User: A glutamate on a strand of my target, a DUF3048 domain-containing protein from an unclassified Cellulomonas, lies against CDR2 of a nanobody.

The target is: MVGGTPAGAVNITMSGYSQPSWTWDGGSGTWLRSEGGTPAVVRSGARLAATNVVVLRVTLVDTGTRDPAGNPVPETVLTGSGEALVATGGKTVKGTWTKGAKPEVLKLTGTDGQPVSLAPGNTWVEMVPTNGSVTAG

The starting nanobody is: QVQLVESGGGLVQAGGSLRLSCVVSGSIFDNYVMGWYRQAPGKQRELVAAILSGGWTDYVDSVKGRFTISKDNAKKTVYLQMNSLKPEDTADYFCNLRSYYDPRNQVWGQGTQVTVSS

In silico complex, binder last:
């Protein structure tokens, strides 16, 4: 279990209008981001890319904040624990995340209880509410 | 205290099926991983399948497509449905309950034997 599962893509559906996806590019050793099927680019025109993609399943809480129409605007809870999926090196690893108060860092643990390692490079974090979806394949 | 009791092991012909059950007694904390592990004679104990409290599942490659882990929260029970069994699946099978927060905070069952004859 510790080596992860080969995957060409990670597809995410968040609550709302965000549907990011990440496609593995073996040539660059990075995941390339798309939004709703449209390739994402940085200002230079290069593809938005990450060596590692970390997906955190997170809880939303109602803080009393409302939008102009009066609907609740919940906040993401990033202290505690939840489910995680880590995309690195063309593979995905399922596990859990934990984070305490600052300055404690985010910890990623596989389903086998062992630490999950990230490859050297940049890491993109996707925070997905528990009512959203994450698939890899 | 939390205790895990496995059942459902036995002798089965290759190609057959078994369903293992792991009943949890006591209070289960909210964020947990439950897993089935197995240990064949002379080998290290290995994870076979895991289910997270939020419902995600994970499997070792050798059982993907043949084994299914599931849970019934009302019965405090985790199942391992084992189909298309092979002689190499012969092992003691153990249930494990582990905290998201501290992996050292875990509980093991006493195991159930599965023997697959050819």
């Amino acid at each position: 279990m510790v080596g992860g599962t080969p995957a060409g893509a990670v597809n995410i559906t968040m609550s709302g209008y965000s549907q990011p996806s990440w496609t593995w590019d073996g040539g660059s050793g990075t995941w390339l981001r798309s939004e709703g099927g449209t390739p994402a680019v940085v200002r230079s025109g290069a593809r938005l890319a990450a060596t590692n993609v970390v997906v955190l399943r997170v809880t939303l809480v109602d803080t009393g904040t409302r939008d102009p129409a009066g609907n609740p605007v919940p906040e993401t809870v990033l202290t505690g624990s939840g489910e995680a999926l880590v995309a690195t090196g063309g593979k995905t690893v399922k596990g859990t995340w934990t984070k305490g108060a600052k300055p404690e860092v985010l910890k990623l643990t596989g389903t086998d209880g062992q630490p999950v390692s990230l490859a050297p490079g940049n890491t993109w974090v996707e925070m997905v509410p528990t009512n959203g979806s994450v698939t890899a394949g | 205290q939390v205790q895990l009791v496995e059942s459902g092991g036995g002798l089965v012909q290759a190609g057959g099926s078994l369903r293992l059950s792991c009943v949890v007694s006591g209070s289960i904390f909210d964020n947990y991983v439950m897993g089935w592990y197995r240990q064949a004679p002379g080998k290290q104990r290995e994870l076979v399948a895991a289910i997270l409290s939020g419902g995600w599942t994970d499997y070792v490659d050798s059982v993907k497509g043949r084994f299914t882990i599931s849970k019934d929260n009302a019965k405090k029970t985790v199942y391992l449905q084992m189909n298309s069994l092979k002689p190499e699946d012969t092992a003691d099978y153990f249930c494990n309950l582990r905290s998201y927060y501290d992996p050292r905070n875990q509980v093991w069952g006493q195991g159930t034997q599965v023997t697959v004859s050819s």

What holds them together?

Expert: All structures and binding effects here are inferred by computation, not observed. With each chain numbered sequentially, that glutamate is E83, contacted by binder L52, G54 and W56. In CDR3, R98 reaches the target's T111 loop, while Y100 and Y101 rest on its strands.

User: If the binder carries G54→D, does binding get stronger?

Expert: No, it is predicted to weaken greatly. This CDR2 glycine makes a backbone hydrogen bond to target E83, and with aspartate no reliable pose emerges. Two neighbouring negative charges plausibly repel.

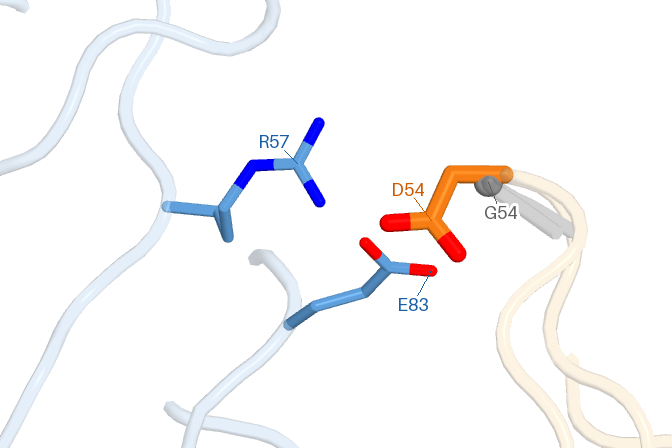
G54→D is overlaid on the earlier pose near target R57 and E83, with the old side chain gray, the new orange and target residues blue. The close-ups each come from a single predicted structure, whose polar contacts are dashed; some don't hold up in repeat predictions, and the text doesn't count them.

User: Does W56→Y improve recognition?

Expert: No, predicted recognition worsens sharply. The CDR2 tryptophan spans target R57, E83, A84, L85, K94 and V134. Tyrosine yields no dependable complex, probably because one ring cannot cover that surface.

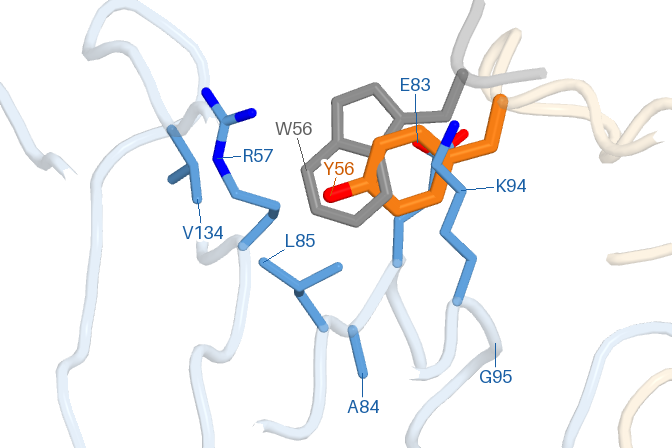
W56→Y appears with target R57, E83, L85 and K94.

User: Suppose Y100→H is present. Is this a poorer binder?

Expert: Yes, a poorer one in the model. Tyrosine lies across target S81, G82 and T96, whereas the smaller histidine keeps only T96. Binder P103 gains target T109, but binder R98 loses its hydrogen bond to the G110 backbone.

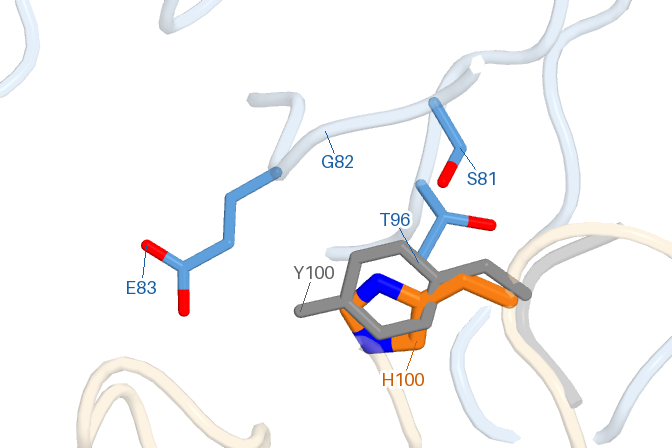
Y100→H is shown beside target S81, G82 and T96.

User: With G55→D + R98→I + Y100→F, is the complex more or less stable?

Expert: Much less stable, by prediction, with no trustworthy pose. An acid arrives where CDR2 grazes target E83, the arginine that bonds to the target's G110 and T111 backbone disappears, and Y100 loses its hydroxyl. Any could contribute.

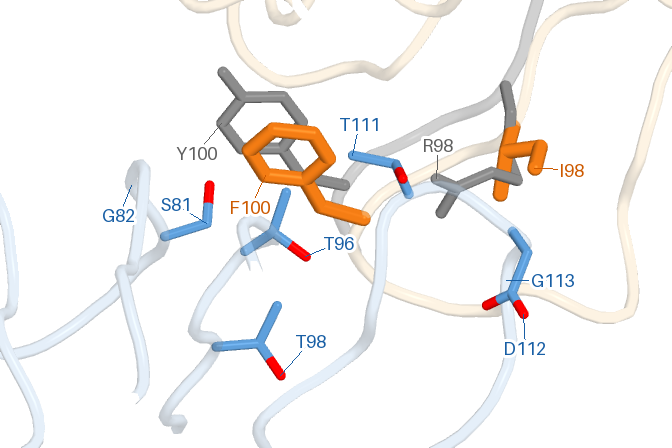
R98→I and Y100→F appear with target G82, T96, T111 and G113.

User: Does W56→F + Y100→F + Y101→L bring stronger binding than the best design so far?

Expert: No, computed binding weakens greatly, and the binder finds no clear placement. Three aromatic contacts change, including Y101's with target T98. Shrinking W56 may suffice, given the tyrosine result, but this design cannot isolate it.

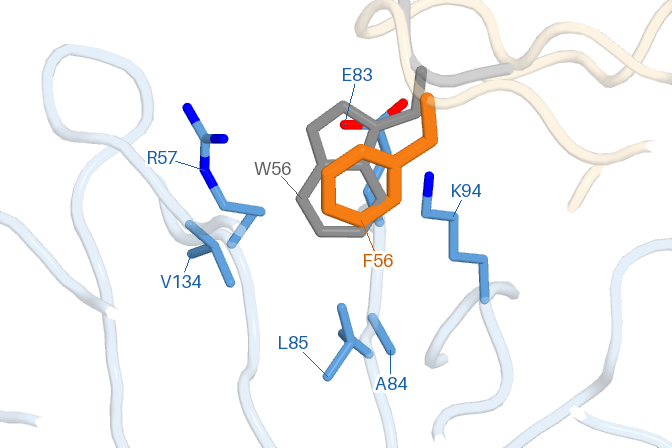
W56→F is drawn against target R57, E83, L85 and K94.

User: How does Y100→R change engagement?

Expert: It is expected to weaken engagement severely, leaving no convincing pose. A flexible, charged chain seems a poor substitute for a ring lying over target S81, G82 and T96, even with E83 nearby.

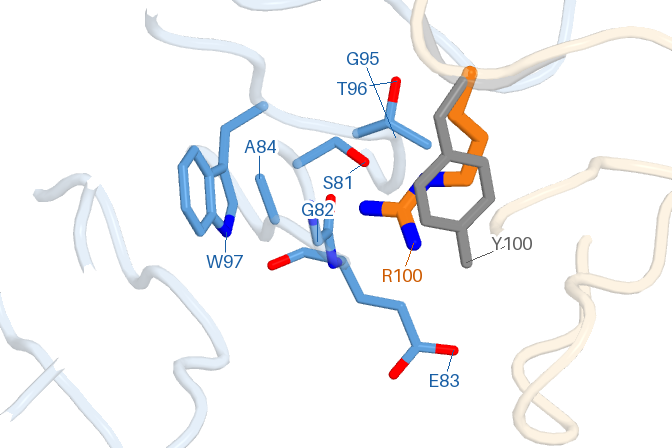
Y100→R is overlaid on the earlier pose near target G82, E83 and T96.

User: Would L52→Y + R98→G + Y101→L strengthen binding?

Expert: No, predicted binding falls steeply, without a credible complex. Tyrosine may crowd the space where CDR2's leucine meets target E83, while CDR3 gives up an arginine and a ring. Their effects cannot be separated.

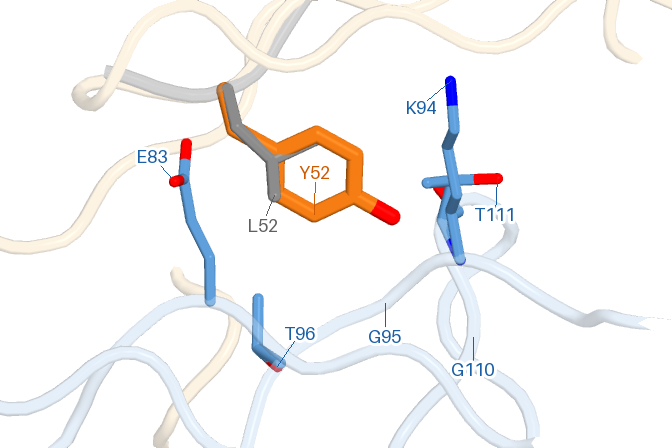
L52→Y is overlaid on the earlier pose among target E83, K94, G95 and T96.

User: Does Y101→E confer improved recognition?

Expert: Yes, modelled recognition improves. The CDR3 tyrosine rests only on target T98. Glutamate keeps that contact and also touches and hydrogen-bonds to S81, suggesting that this polar edge suits an acceptor. Binder P103 also meets target G113. This becomes the best design so far.

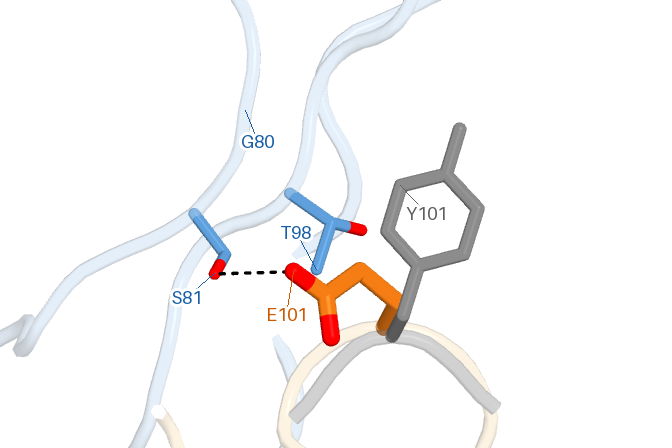
Y101→E is shown with target G80, S81 and T98.

User: Suppose Y59→W is added. Does the binder become poorer?

Expert: No, it is predicted to be better. Tyrosine at this end of CDR2 only brushes target V2. Tryptophan packs against M1, and its backbone hydrogen-bonds to V2's. Securing the target's N-terminus apparently outweighs the contacts binder L47, W56 and K64 lose with target T111, V134 and T5, respectively. The swap is kept.

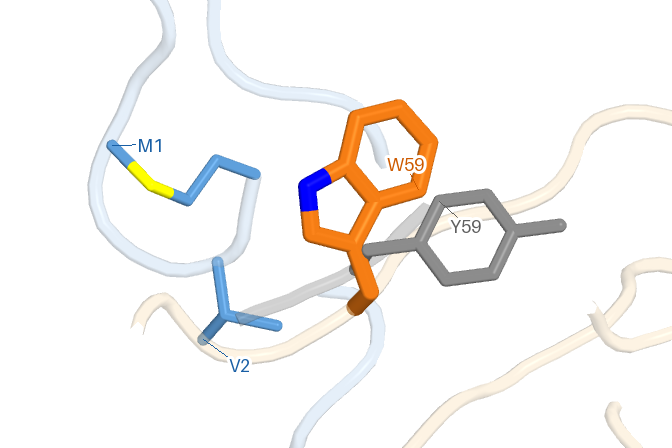
Y59→W appears beside target M1 and V2.

User: Does I28→T + G54→A + R104→K make the complex more or less stable?

Expert: More stable, as computed. By now G54 scarcely reaches target E83, whereas alanine regains the backbone hydrogen bond and nestles against E83 and R57. Binder V33, L52 and R98 gain packing, though N31 and R98 lose hydrogen bonds. Positions 28 in CDR1 and 104 in CDR3 make no lasting contact before or after, so alanine is a plausible but unproven cause. All three swaps join the best design so far.

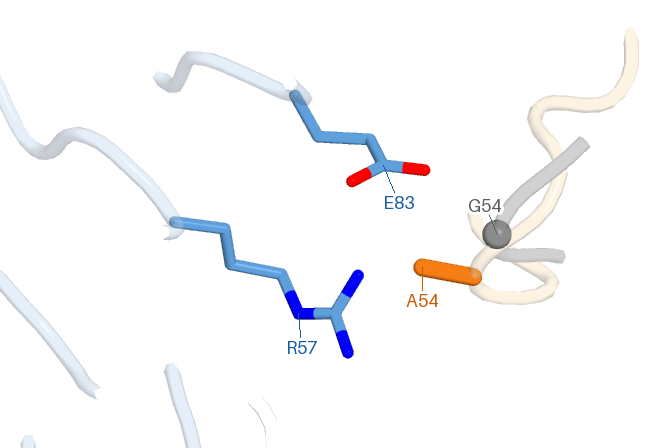
G54→A is shown with target R57 and E83.

User: Does L52→H + D58→I + R98→G bind more strongly than that design?

Expert: No, predicted binding is far weaker, with no reliable pose. CDR2's D58 hydrogen-bonds to target T111 and the M1 and V2 backbone, which an isoleucine side chain cannot do. The leucine against target E83 and G95 and the arginine against G113 also go, so the cause is uncertain.

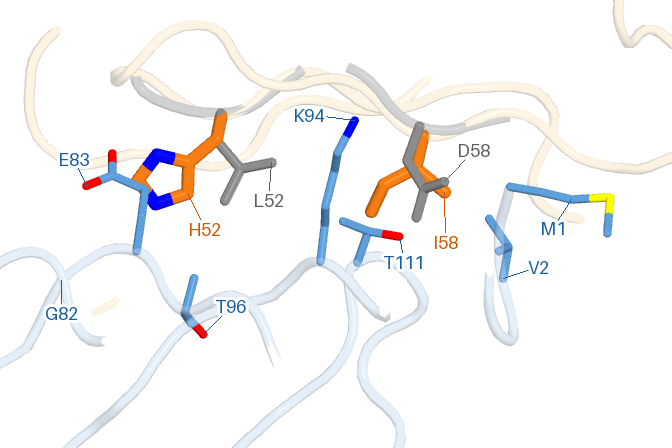
L52→H and D58→I are overlaid on the earlier pose near target M1, V2, E83 and T111.

User: What does T57→I do to engagement?

Expert: It weakens predicted engagement greatly. Both residues make the same backbone hydrogen bond from CDR2 to target K94, so local contacts do not explain it. Elsewhere, binder R98 gains a bond to target D112, but A54 loses packing on E83, V60 leaves V2, and Y100 loses its backbone bond to T98. The loop may shift.

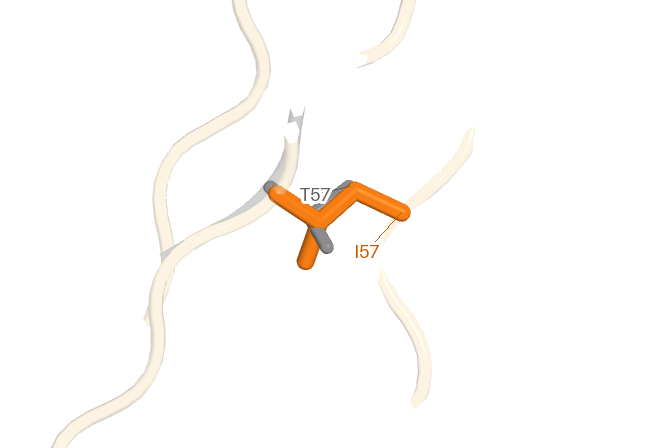
T57→I is shown with no target residue close enough to draw.

User: If the binder carries A50→S, does binding get stronger?

Expert: No, it is expected to weaken markedly. Both CDR2 side chains touch target T111, but binder D58 loses its packing and hydrogen bond there, and V60 loses target V2. Binder Y100 and P103 gain some packing. The added hydroxyl may disturb the arrangement around T111.

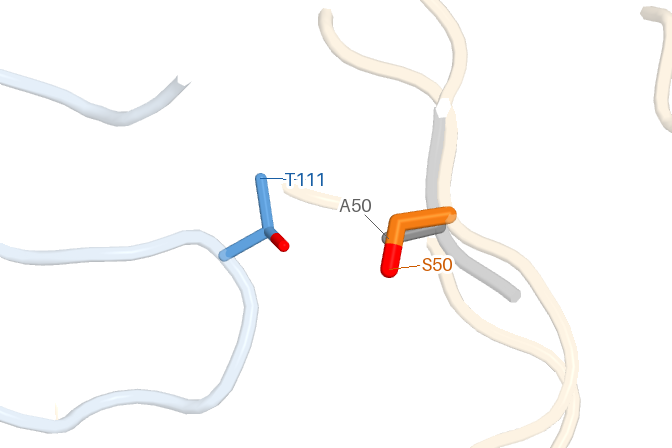
A50→S appears next to target T111.

User: Does Y100→M improve recognition?

Expert: No, computed recognition worsens. Tyrosine now also packs against target E83 and hydrogen-bonds to it. Methionine keeps G82, T96 and the backbone bond to T98 but loses E83, suggesting that the ring and hydroxyl are useful. Binder V33 also leaves target T111.

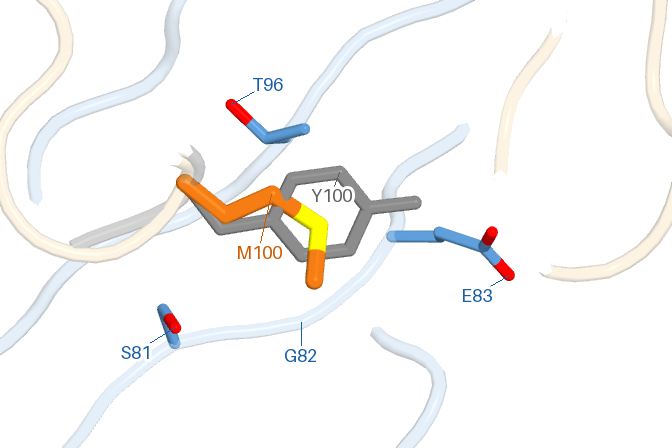
Y100→M is drawn with target G82, E83 and T96.

User: Suppose L52→F + D58→W + R98→L is present. Is the binder poorer?

Expert: Yes, much poorer by prediction, and no dependable pose emerges. Larger rings may crowd target G95 and T111, and D58's side-chain hydrogen bonds are forfeited. With R98 also changed, no single swap can be blamed.

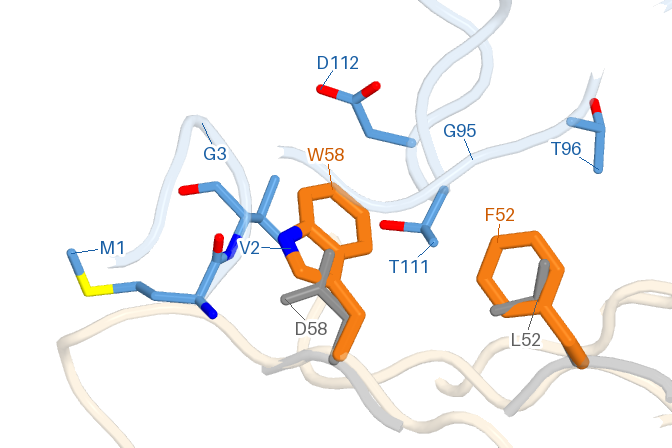
L52→F and D58→W are overlaid on the earlier pose near target M1, V2, G95 and T111.

User: Is the complex more or less stable with A50→Q + L52→H + Y100→L?

Expert: Far less stable in the model, with no clear placement. Glutamine adds bulk against target T111, histidine adds polarity by G95, and leucine lacks a hydroxyl for E83. Each is a possible cause.

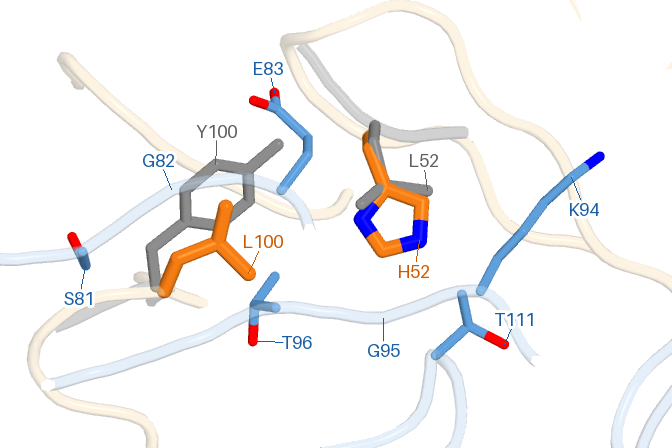
L52→H and Y100→L are overlaid on the earlier pose near target G82, E83, G95 and T96.

User: Does A50→P + S53→N + R98→F bring stronger binding?

Expert: No, predicted binding drops sharply, without a convincing complex. Proline may distort CDR2 beside target T111, asparagine enlarges a residue that only skims E83, and phenylalanine replaces the arginine at G113. Their shares are unknown.

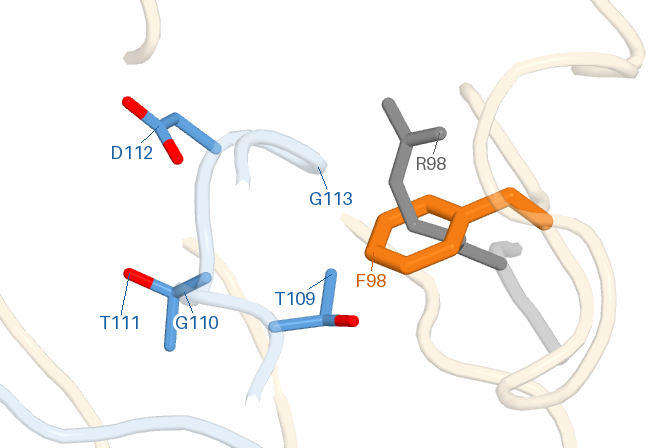
R98→F appears with target T111, D112 and G113.

User: How does R98→T change engagement?

Expert: It weakens modelled engagement greatly. Arginine reaches target G113, while threonine holds no steady contact. Length probably matters, and perhaps positive charge near target D112.

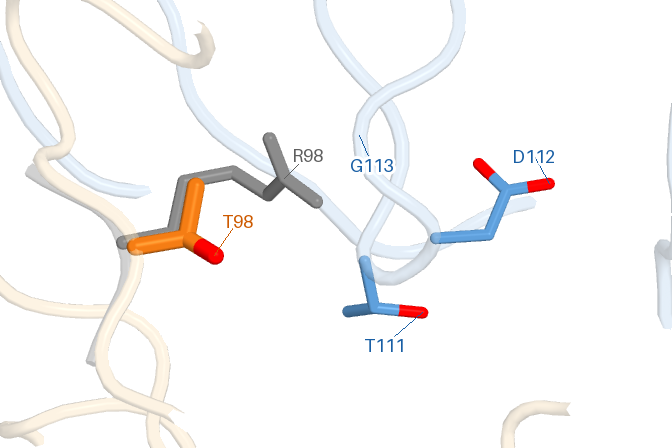
R98→T is shown near target T111, D112 and G113.

User: Which design comes out best overall?

Expert: The one with I28→T + G54→A + Y59→W + Y101→E + R104→K, predicted to bind far better than the start, with a confidently modelled interface.

Its sequence is: QVQLVESGGGLVQAGGSLRLSCVVSGSTFDNYVMGWYRQAPGKQRELVAAILSAGWTDWVDSVKGRFTISKDNAKKTVYLQMNSLKPEDTADYFCNLRSYEDPKNQVWGQGTQVTVSS

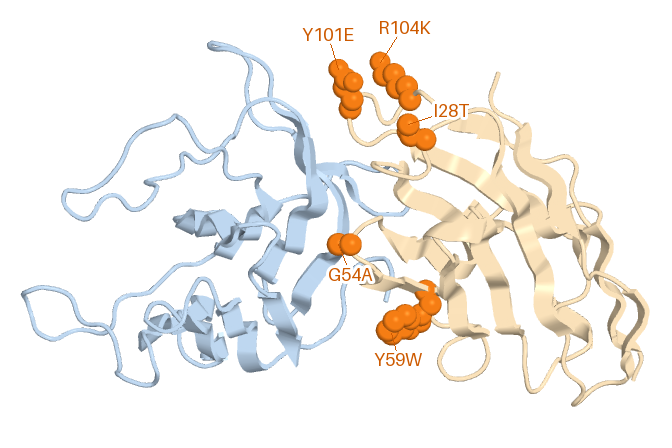
The final complex shows the target in pale blue, the binder in pale orange and side chains that differ from the start as orange spheres.

User: What does this target want from a binder?

Expert: The predictions favor a broad tryptophan at binder position 56 over the target strands, leucine at 52, and a small uncharged residue at 54 beside target E83. They favor alanine at 50 and aspartate at 58 around target T111, threonine at 57, and tryptophan at 59 against the target's N-terminus. In CDR3, they favor a long arginine at 98, tyrosine at 100 and glutamate at 101, although that glutamate's contacts do not persist in the final model.

They disfavor an acid at 54, a smaller ring at 56, a hydroxyl at 50, isoleucine at 57, a short side chain at 98 and each tested replacement of Y100. The preferences at 52 and 58 are less certain, since those residues change only alongside others.